# Editing a nanobody against a DUF427 domain-containing protein

The surface covered by this nanobody is built mainly from β-strands, with a helix and loops alongside, and it mixes hydrophobic, polar and charged side chains. It belongs to a DUF427 domain-containing protein from Methylobacteriaceae. Nothing here was measured in a laboratory: the structures were predicted, and each effect was judged from the computed interface.

Target sequence: MAADGRTLKVVHRASGTVLAEGPTGWGMTRFDGGIYIRRRHLVGGTFSVGIVPGLCVYKGFYLSLDYTPPDGPVERALGWIYVVPNPLLPFIWYRVAVPKDHPALDCIA

Starting nanobody: QVQLVESGGGLVQAGGSLRLSCAASGRTSTLKNVGWFRQAQGKEREFVATITLSNGNTYYTNSVKGRFTISRDDATNTVYLQMNSLKPEDTAIYYCAAAVVNFGPLATIPELYDYWGQGTQVTVSS

Here is the predicted structure of the unmutated complex.
Amino acid sequence: MAADGRTLKVVHRASGTVLAEGPTGWGMTRFDGGIYIRRRHLVGGTFSVGIVPGLCVYKGFYLSLDYTPPDGPVERALGWIYVVPNPLLPFIWYRVAVPKDHPALDCIA
Amino acid sequence: QVQLVESGGGLVQAGGSLRLSCAASGRTSTLKNVGWFRQAQGKEREFVATITLSNGNTYYTNSVKGRFTISRDDATNTVYLQMNSLKPEDTAIYYCAAAVVNFGPLATIPELYDYWGQGTQVTVSS
């Protein structure tokens, strides 16, 4: 994946918090209905491991992530993180992922 | 981003004590877990201890429970590892690491940590 230089922001709509911001490409990768975010690009609020693990037979084993904005209630299972991923998909490994079309999020290029 | 600097390592006789410090600078408000790992010569880096910054909860690998204590000082952005009753098998380079996701007690493998210090040598003589 090559970087295209454009900045992608992911905004938590209800709080207005920018939860992630970084360059589109390797840093912030759109893949299979998600945005896979290098953790260095997480900027606001807190992602925490939730209680529900999961398995995608294609992408691997993941943990759900809850998101807590600085001044609002938790968004349960808003994201996920692959911790035993498919080795052919290096851009998803240990990245925080969020859905690109979730009603709680605004994705701004 | 975040820089981590360890200090406090050295040579100590078995049964002795050392306190390691990990000073964090930069965007430290993004950090959610801070942990210690160690690497003995010829071995893989192994988990020692982690602290969850939101609630102060701690978790330790079994071989150090009761001997090591991880703690923090939020005013100085510093995390400590108090190492008591040291044994020769504790000899290693000790690394401080920090994660931007709150993994809580599951923060036990290096791949979950985003920032790393350069390490400090601890040598325990028999």

Residues are numbered sequentially along each chain, without an antibody numbering scheme. The starting nanobody, the first running best, made its contacts mostly through CDR3, with a small contribution from CDR1.

## D114K

Replacing the binder's Asp114 in CDR3 with lysine ranked far lower than the start. The aspartate had packed against Arg39, in a target helix, and formed a salt bridge with it. With lysine, no reliable pose was found. The edit put one positive charge opposite another, probably turning attraction into repulsion, and it was dropped.

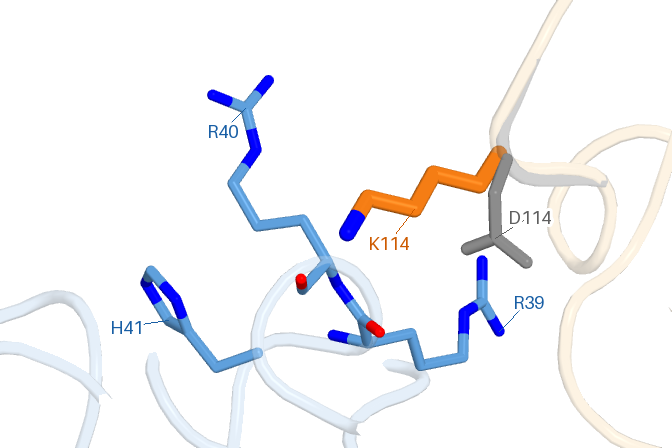
D114K, overlaid on the earlier pose near target Arg39, Arg40 and His41, with the old side chain gray, the new one orange and target residues blue. In every panel, a dashed line is a polar contact in that particular model; a bond that most other predictions lack is treated as absent in the text.

## K32R and I109R

Arginines at binder positions 32 in CDR1 and 109 in CDR3 were predicted to tighten binding. Lys32 had only rested against target Thr46, whereas Arg32 also hydrogen-bonded to it. Ile109 had grazed target Tyr94, and Arg109 reached the backbone of target Val83 with a hydrogen bond. The binder's Leu112 also gained a backbone hydrogen bond to Arg39.

Arginine's reach and multiple donors plausibly suited both sites, though the benefit could not be divided between them. This variant became the running best.

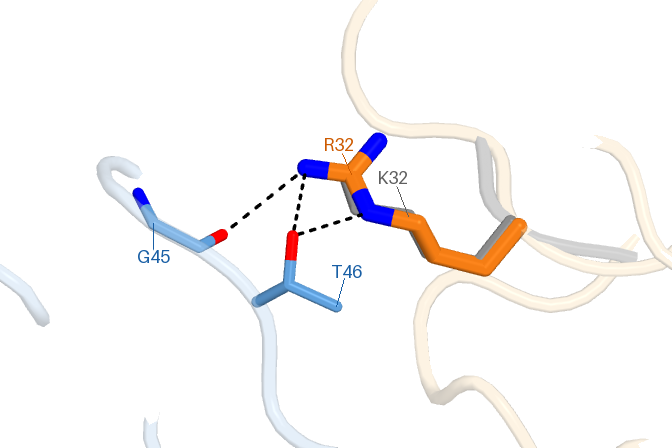
K32R beside target Gly45 and Thr46.

## R32A and L106R

The variant combining R32A with L106R in CDR3 ranked lower. Alanine gave up the hydrogen bond and packing against target Thr46, while Arg106 found no lasting contact where leucine had brushed target Val49. The pose shifted: CDR1 met target Val43, but the binder's Arg109 and Glu111 lost their hold on Val83 and Tyr94. Either the shortened side chain or the charge near a hydrophobic surface could have been responsible, and neither edit was kept.

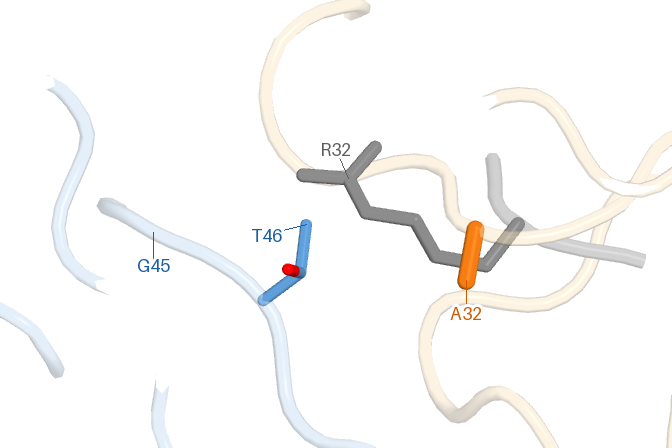
R32A beside target Gly45 and Thr46.

## F103M and L112F

Tighter binding was predicted when F103M and L112F were made together in CDR3. Phe103 had packed on target Val49 and Ile81, and methionine kept only a faint touch on Val49. Phe112, however, extended leucine's contact with target Tyr94 to Ile81 and Val83, preserving the backbone bond to Arg39. Elsewhere, the binder's Pro105 settled onto target Val49 and Gly50, and its Asn102 hydrogen-bonded to Ser48.

The larger ring at 112 may have covered the hydrophobic patch better, while the change at 103 may have let the loop resettle. The pair was carried forward in the new running best.

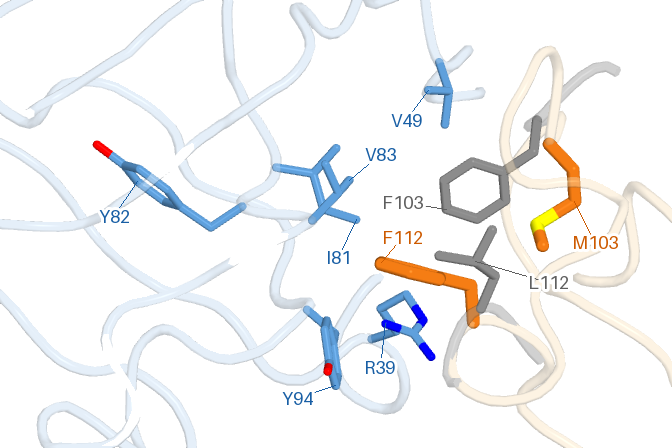
L112F and F103M among target Arg39, Val49, Ile81, Val83 and Tyr94.

## D114P

Proline at binder position 114 ranked far below the running best, and the model could no longer place the nanobody with confidence. Proline cannot replace aspartate's salt bridge to target Arg39, and it also constrains the backbone. Together with D114K, this suggested that the lost salt bridge mattered even without repulsion. Asp114 stayed.

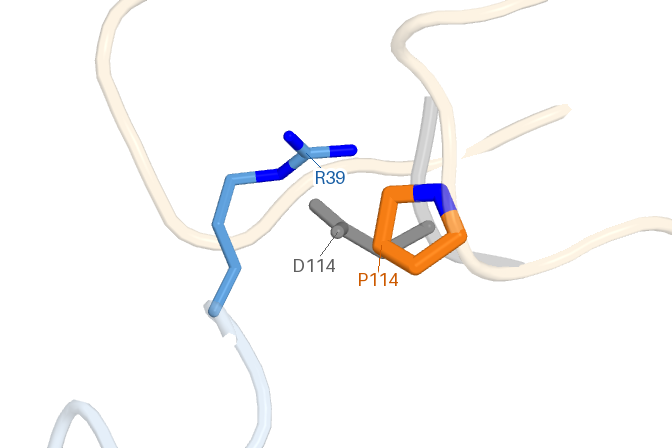
D114P, overlaid on the earlier pose next to target Arg39.

## N102D and M103Y

With N102D and M103Y in CDR3, predicted binding was much weaker. Asp102 retained the backbone pairing with target Phe47 and Val49 but lost the hydrogen bond to Ser48. Tyr103 gained over methionine, packing on Val49 and Ile81 and bonding to Arg39, and the binder's Arg109 bonded to Tyr94.

However, the binder's Pro105 came away from Val49 and Gly50, and its Leu106 left Val49. The tyrosine may have displaced the loop, or a charge at 102 may have been costly to bury. Both edits were discarded.

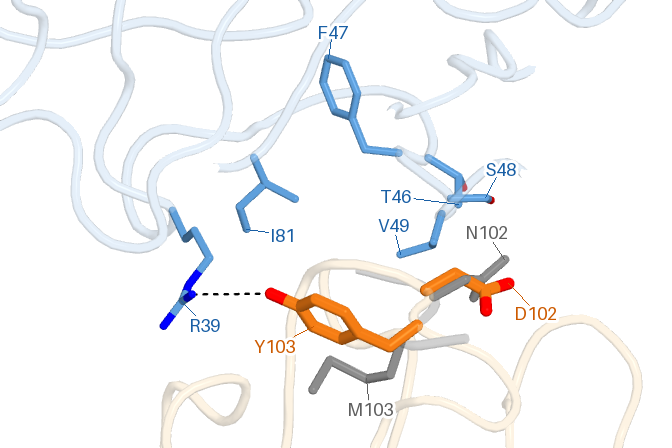
N102D and M103Y near target Arg39, Phe47, Ser48, Val49 and Ile81.

## R32T and F112L

Pairing R32T with a return to leucine at 112 lowered the ranking. Thr32 still touched target Thr46, but lacked the hydrogen bonds that Arg32 made in the running best to Thr46 and the Gly45 backbone. Leu112 kept only Tyr94, giving up Ile81, Val83 and the bond to Arg39.

The binder's Pro105 packing and Asn102 bond to Ser48 disappeared too, and new contacts from its Thr30, Val101 and Met103 evidently did not compensate. Both smaller side chains reached less of the target, so neither could be singled out. The running best stood.

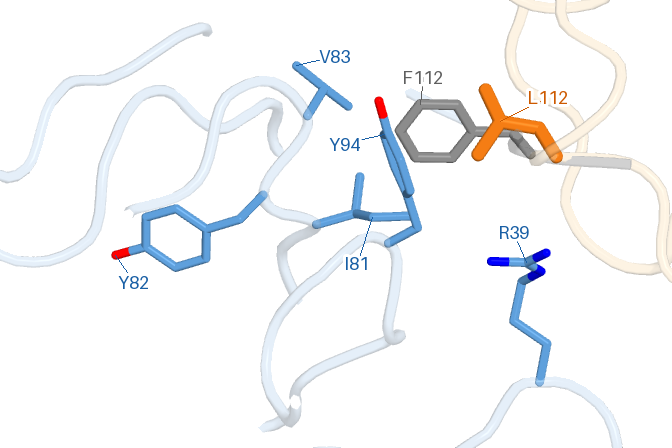
F112L facing target Arg39, Ile81, Val83 and Tyr94.

## F112Q and D114E

F112Q with D114E ranked far lower and yielded no dependable pose. Glutamine put a polar group where the binder's phenylalanine had covered target Ile81, Val83 and Tyr94. Glutamate preserved the charge facing Arg39, but its extra length could have misplaced that charge. The pair was dropped, leaving open whether glutamate alone would have been tolerated.

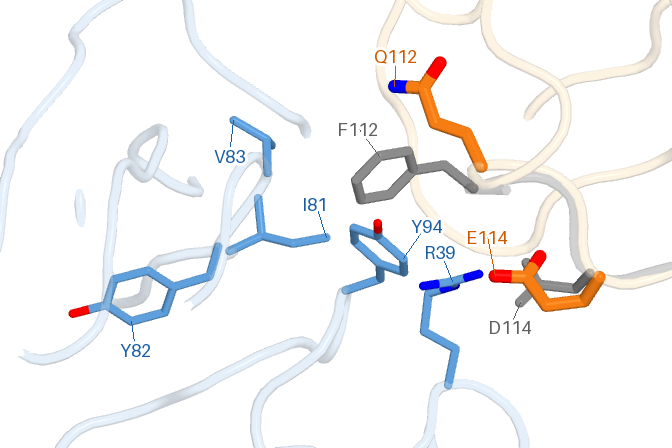
F112Q and D114E, overlaid on the earlier pose near target Arg39, Ile81, Val83 and Tyr94.

## P110A

Changing Pro110 in CDR3 to alanine left the ranking about the same. Neither residue made a persistent contact with the target, and the loop apparently did not depend on proline's rigidity here. The running best retained Pro110.

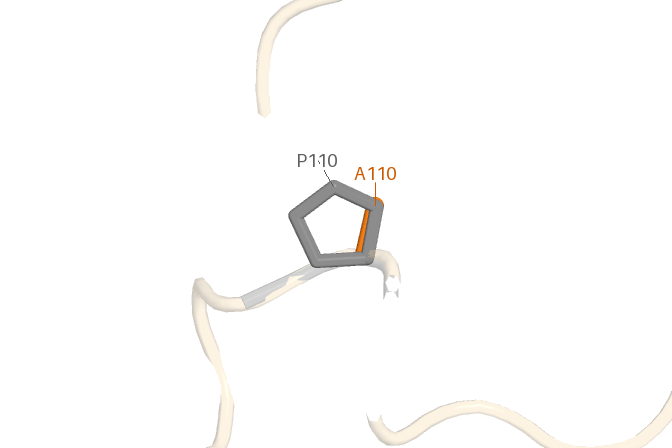
P110A, with no target residue close enough to be drawn.

## R27S and L106I

The variant carrying R27S in CDR1 and L106I was predicted to bind more weakly. Serine lost only a marginal contact with target Val43. The bigger change was at 106: in the running best, leucine lay against target Val49, Leu63, Ile81 and Val83, whereas isoleucine reached only Val49. The binder's Val101 gained contact with Arg39, but its Pro105 left Val49 and Gly50, and its Phe112 left Ile81.

Isoleucine branches closer to the backbone than leucine, so a poorer fit was the likelier cause, although it was not tested alone. Neither edit was retained.

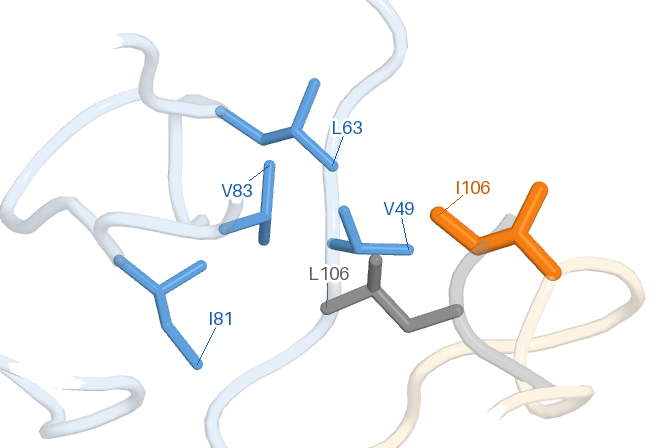
L106I against target Val49, Leu63, Ile81 and Val83.

## V101W and G104M

Enlarging two CDR3 residues, through V101W and G104M, brought a steep fall in rank. Val101 had packed on target Phe47, but tryptophan lay against Arg39 instead. Met104 lost even glycine's light contact with Val49. The bond from binder Asn102 to Ser48, the packing of Pro105 on Gly50 and the bond from Phe112 to Arg39 all vanished. Added bulk or the loss of glycine's flexibility may have distorted the loop, and the variant was set aside.

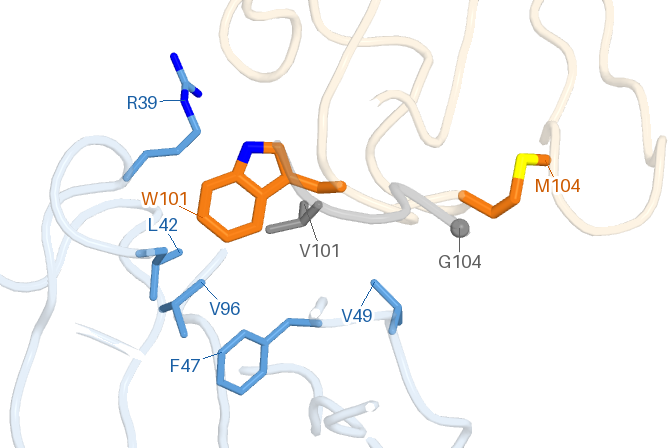
V101W and G104M near target Arg39, Leu42, Phe47, Val49 and Val96.

## N102V

On its own, N102V ranked higher and gave the next running best. The binder's valine kept the backbone hydrogen bonds to target Phe47 and Val49 and still packed on Ser48, while giving up asparagine's hydrogen bond to that serine.

The contacts alone did not explain the gain. Valine favors an extended, strand-like backbone, so it may have steadied the pairing with the target strand.

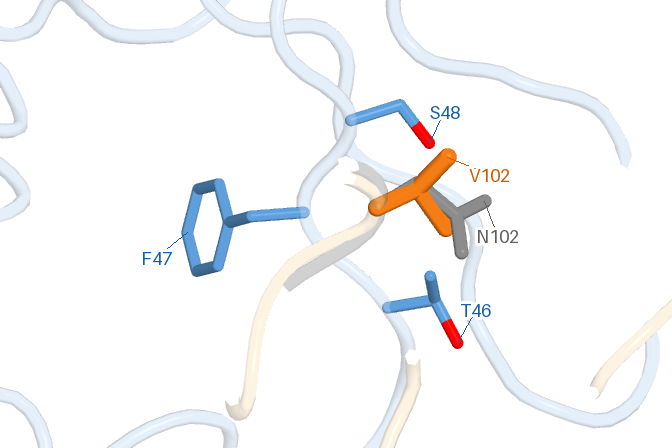
N102V alongside target Thr46, Phe47 and Ser48.

## L106Y

Tyrosine in place of the binder's Leu106 was predicted to bind far more weakly. It touched only target Leu63, abandoning Val49, Ile81 and Val83, and the neighboring Pro105 lifted off target Val49, Gly50 and Ile51. Binder residues Val101 and Glu111 gained contacts with Arg39, and Met103 with Ile81, but these did not offset the loss.

This single edit showed the importance of position 106 directly. The rigid ring with its polar tip probably did not fit where leucine had, and Leu106 remained.

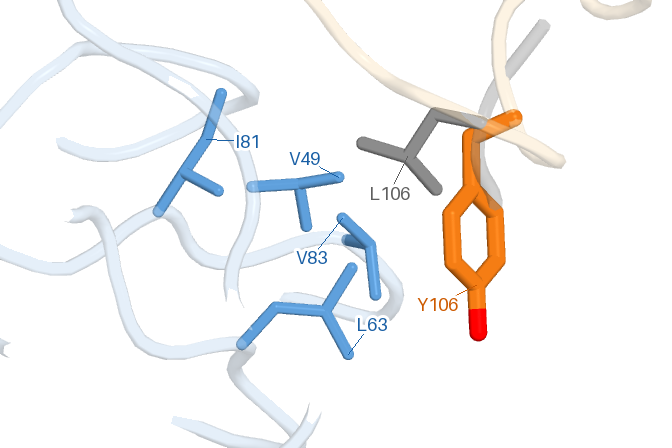
L106Y against target Val49, Leu63, Ile81 and Val83.

## V101F and V102L

Together, V101F and V102L ranked below the running best. The binder's Phe101 added target Arg39, Val49 and Ile81 to the existing Phe47 contact. Leu102 added Thr46 while keeping the backbone pairing, and Glu111 gained a backbone bond to Arg39.

Yet the binder's Pro105 lost Gly50 and Ile51. The extra bulk may have unseated that part of the loop, or leucine may have supported the strand less well than valine. More contacts had not meant a higher rank, and both valines stayed.

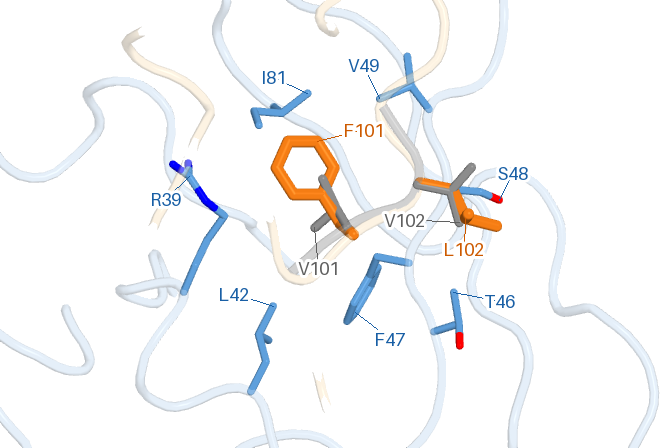
V102L and V101F near target Arg39, Thr46, Phe47, Ser48, Val49 and Ile81.

## R32M and D114S

The combination of R32M and D114S ranked far lower, with no trustworthy placement of the nanobody. Methionine could not supply Arg32's hydrogen bonds to target Gly45 and Thr46, and serine lacked the charge to pair with target Arg39. Earlier variants without Arg32 had still docked, whereas none without Asp114 had done so confidently, which pointed to D114S as the likelier cause. Both edits were dropped.

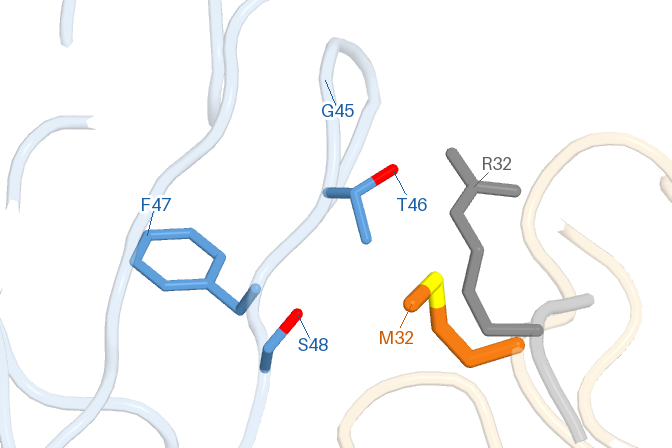
R32M, overlaid on the earlier pose beside target Gly45, Thr46, Phe47 and Ser48.

## V102P and F112S

Much weaker binding was predicted for V102P with F112S, and the pose again became uncertain. Proline has no backbone NH, so it could not fully reproduce the binder's pairing with target Phe47 and Val49. Serine was too small and polar to cover Ile81, Val83 and Tyr94. Either loss might have sufficed, and the running best was unchanged.

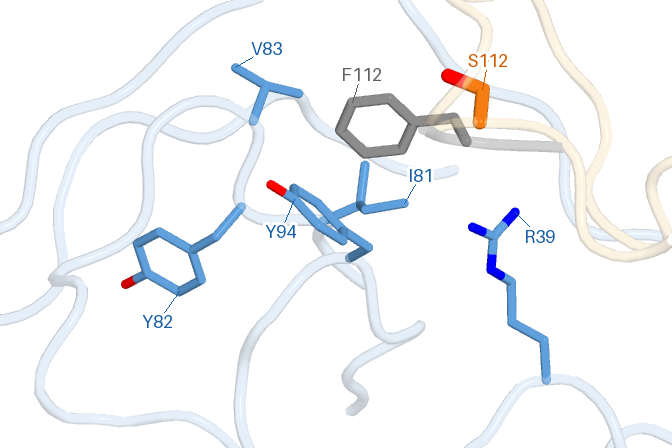
F112S, overlaid on the earlier pose near target Arg39, Ile81, Val83 and Tyr94.

## The resulting design

The best design overall carried K32R, N102V, F103M, I109R and L112F. It ranked far higher than the start and had a confidently predicted interface.

Final nanobody: QVQLVESGGGLVQAGGSLRLSCAASGRTSTLRNVGWFRQAQGKEREFVATITLSNGNTYYTNSVKGRFTISRDDATNTVYLQMNSLKPEDTAIYYCAAAVVVMGPLATRPEFYDYWGQGTQVTVSS

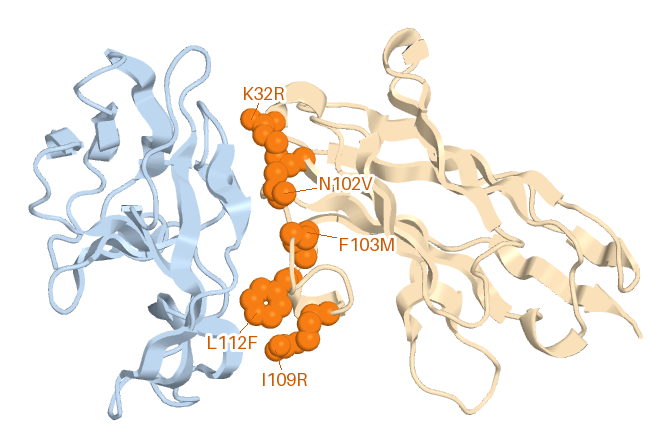
The whole final complex, with the target pale blue, the binder pale orange and side chains that differ from the start as orange spheres.

## What this target wants from a binder

The predictions favored aspartate at binder position 114, opposite target Arg39, and valine at 102, with its backbone paired to target Phe47 and Val49. On the hydrophobic patch formed by target Val49, Leu63, Ile81, Val83 and Tyr94, they favored leucine at 106 and phenylalanine at 112, the latter introduced along with methionine at 103. Arginines at 32 and 109, favored as a pair, supplied hydrogen bonds to target Gly45, Thr46 and Val83.

The predictions argued against replacing Asp114 or reshaping Leu106. Although tested only in pairs, polar residues at 112, proline or aspartate at 102 and bulky residues at 101 and 104 also appeared in lower-ranked variants. New contacts did not pay off when they came at the cost of the binder's Pro105 packing on the target's Val49 to Ile51 stretch.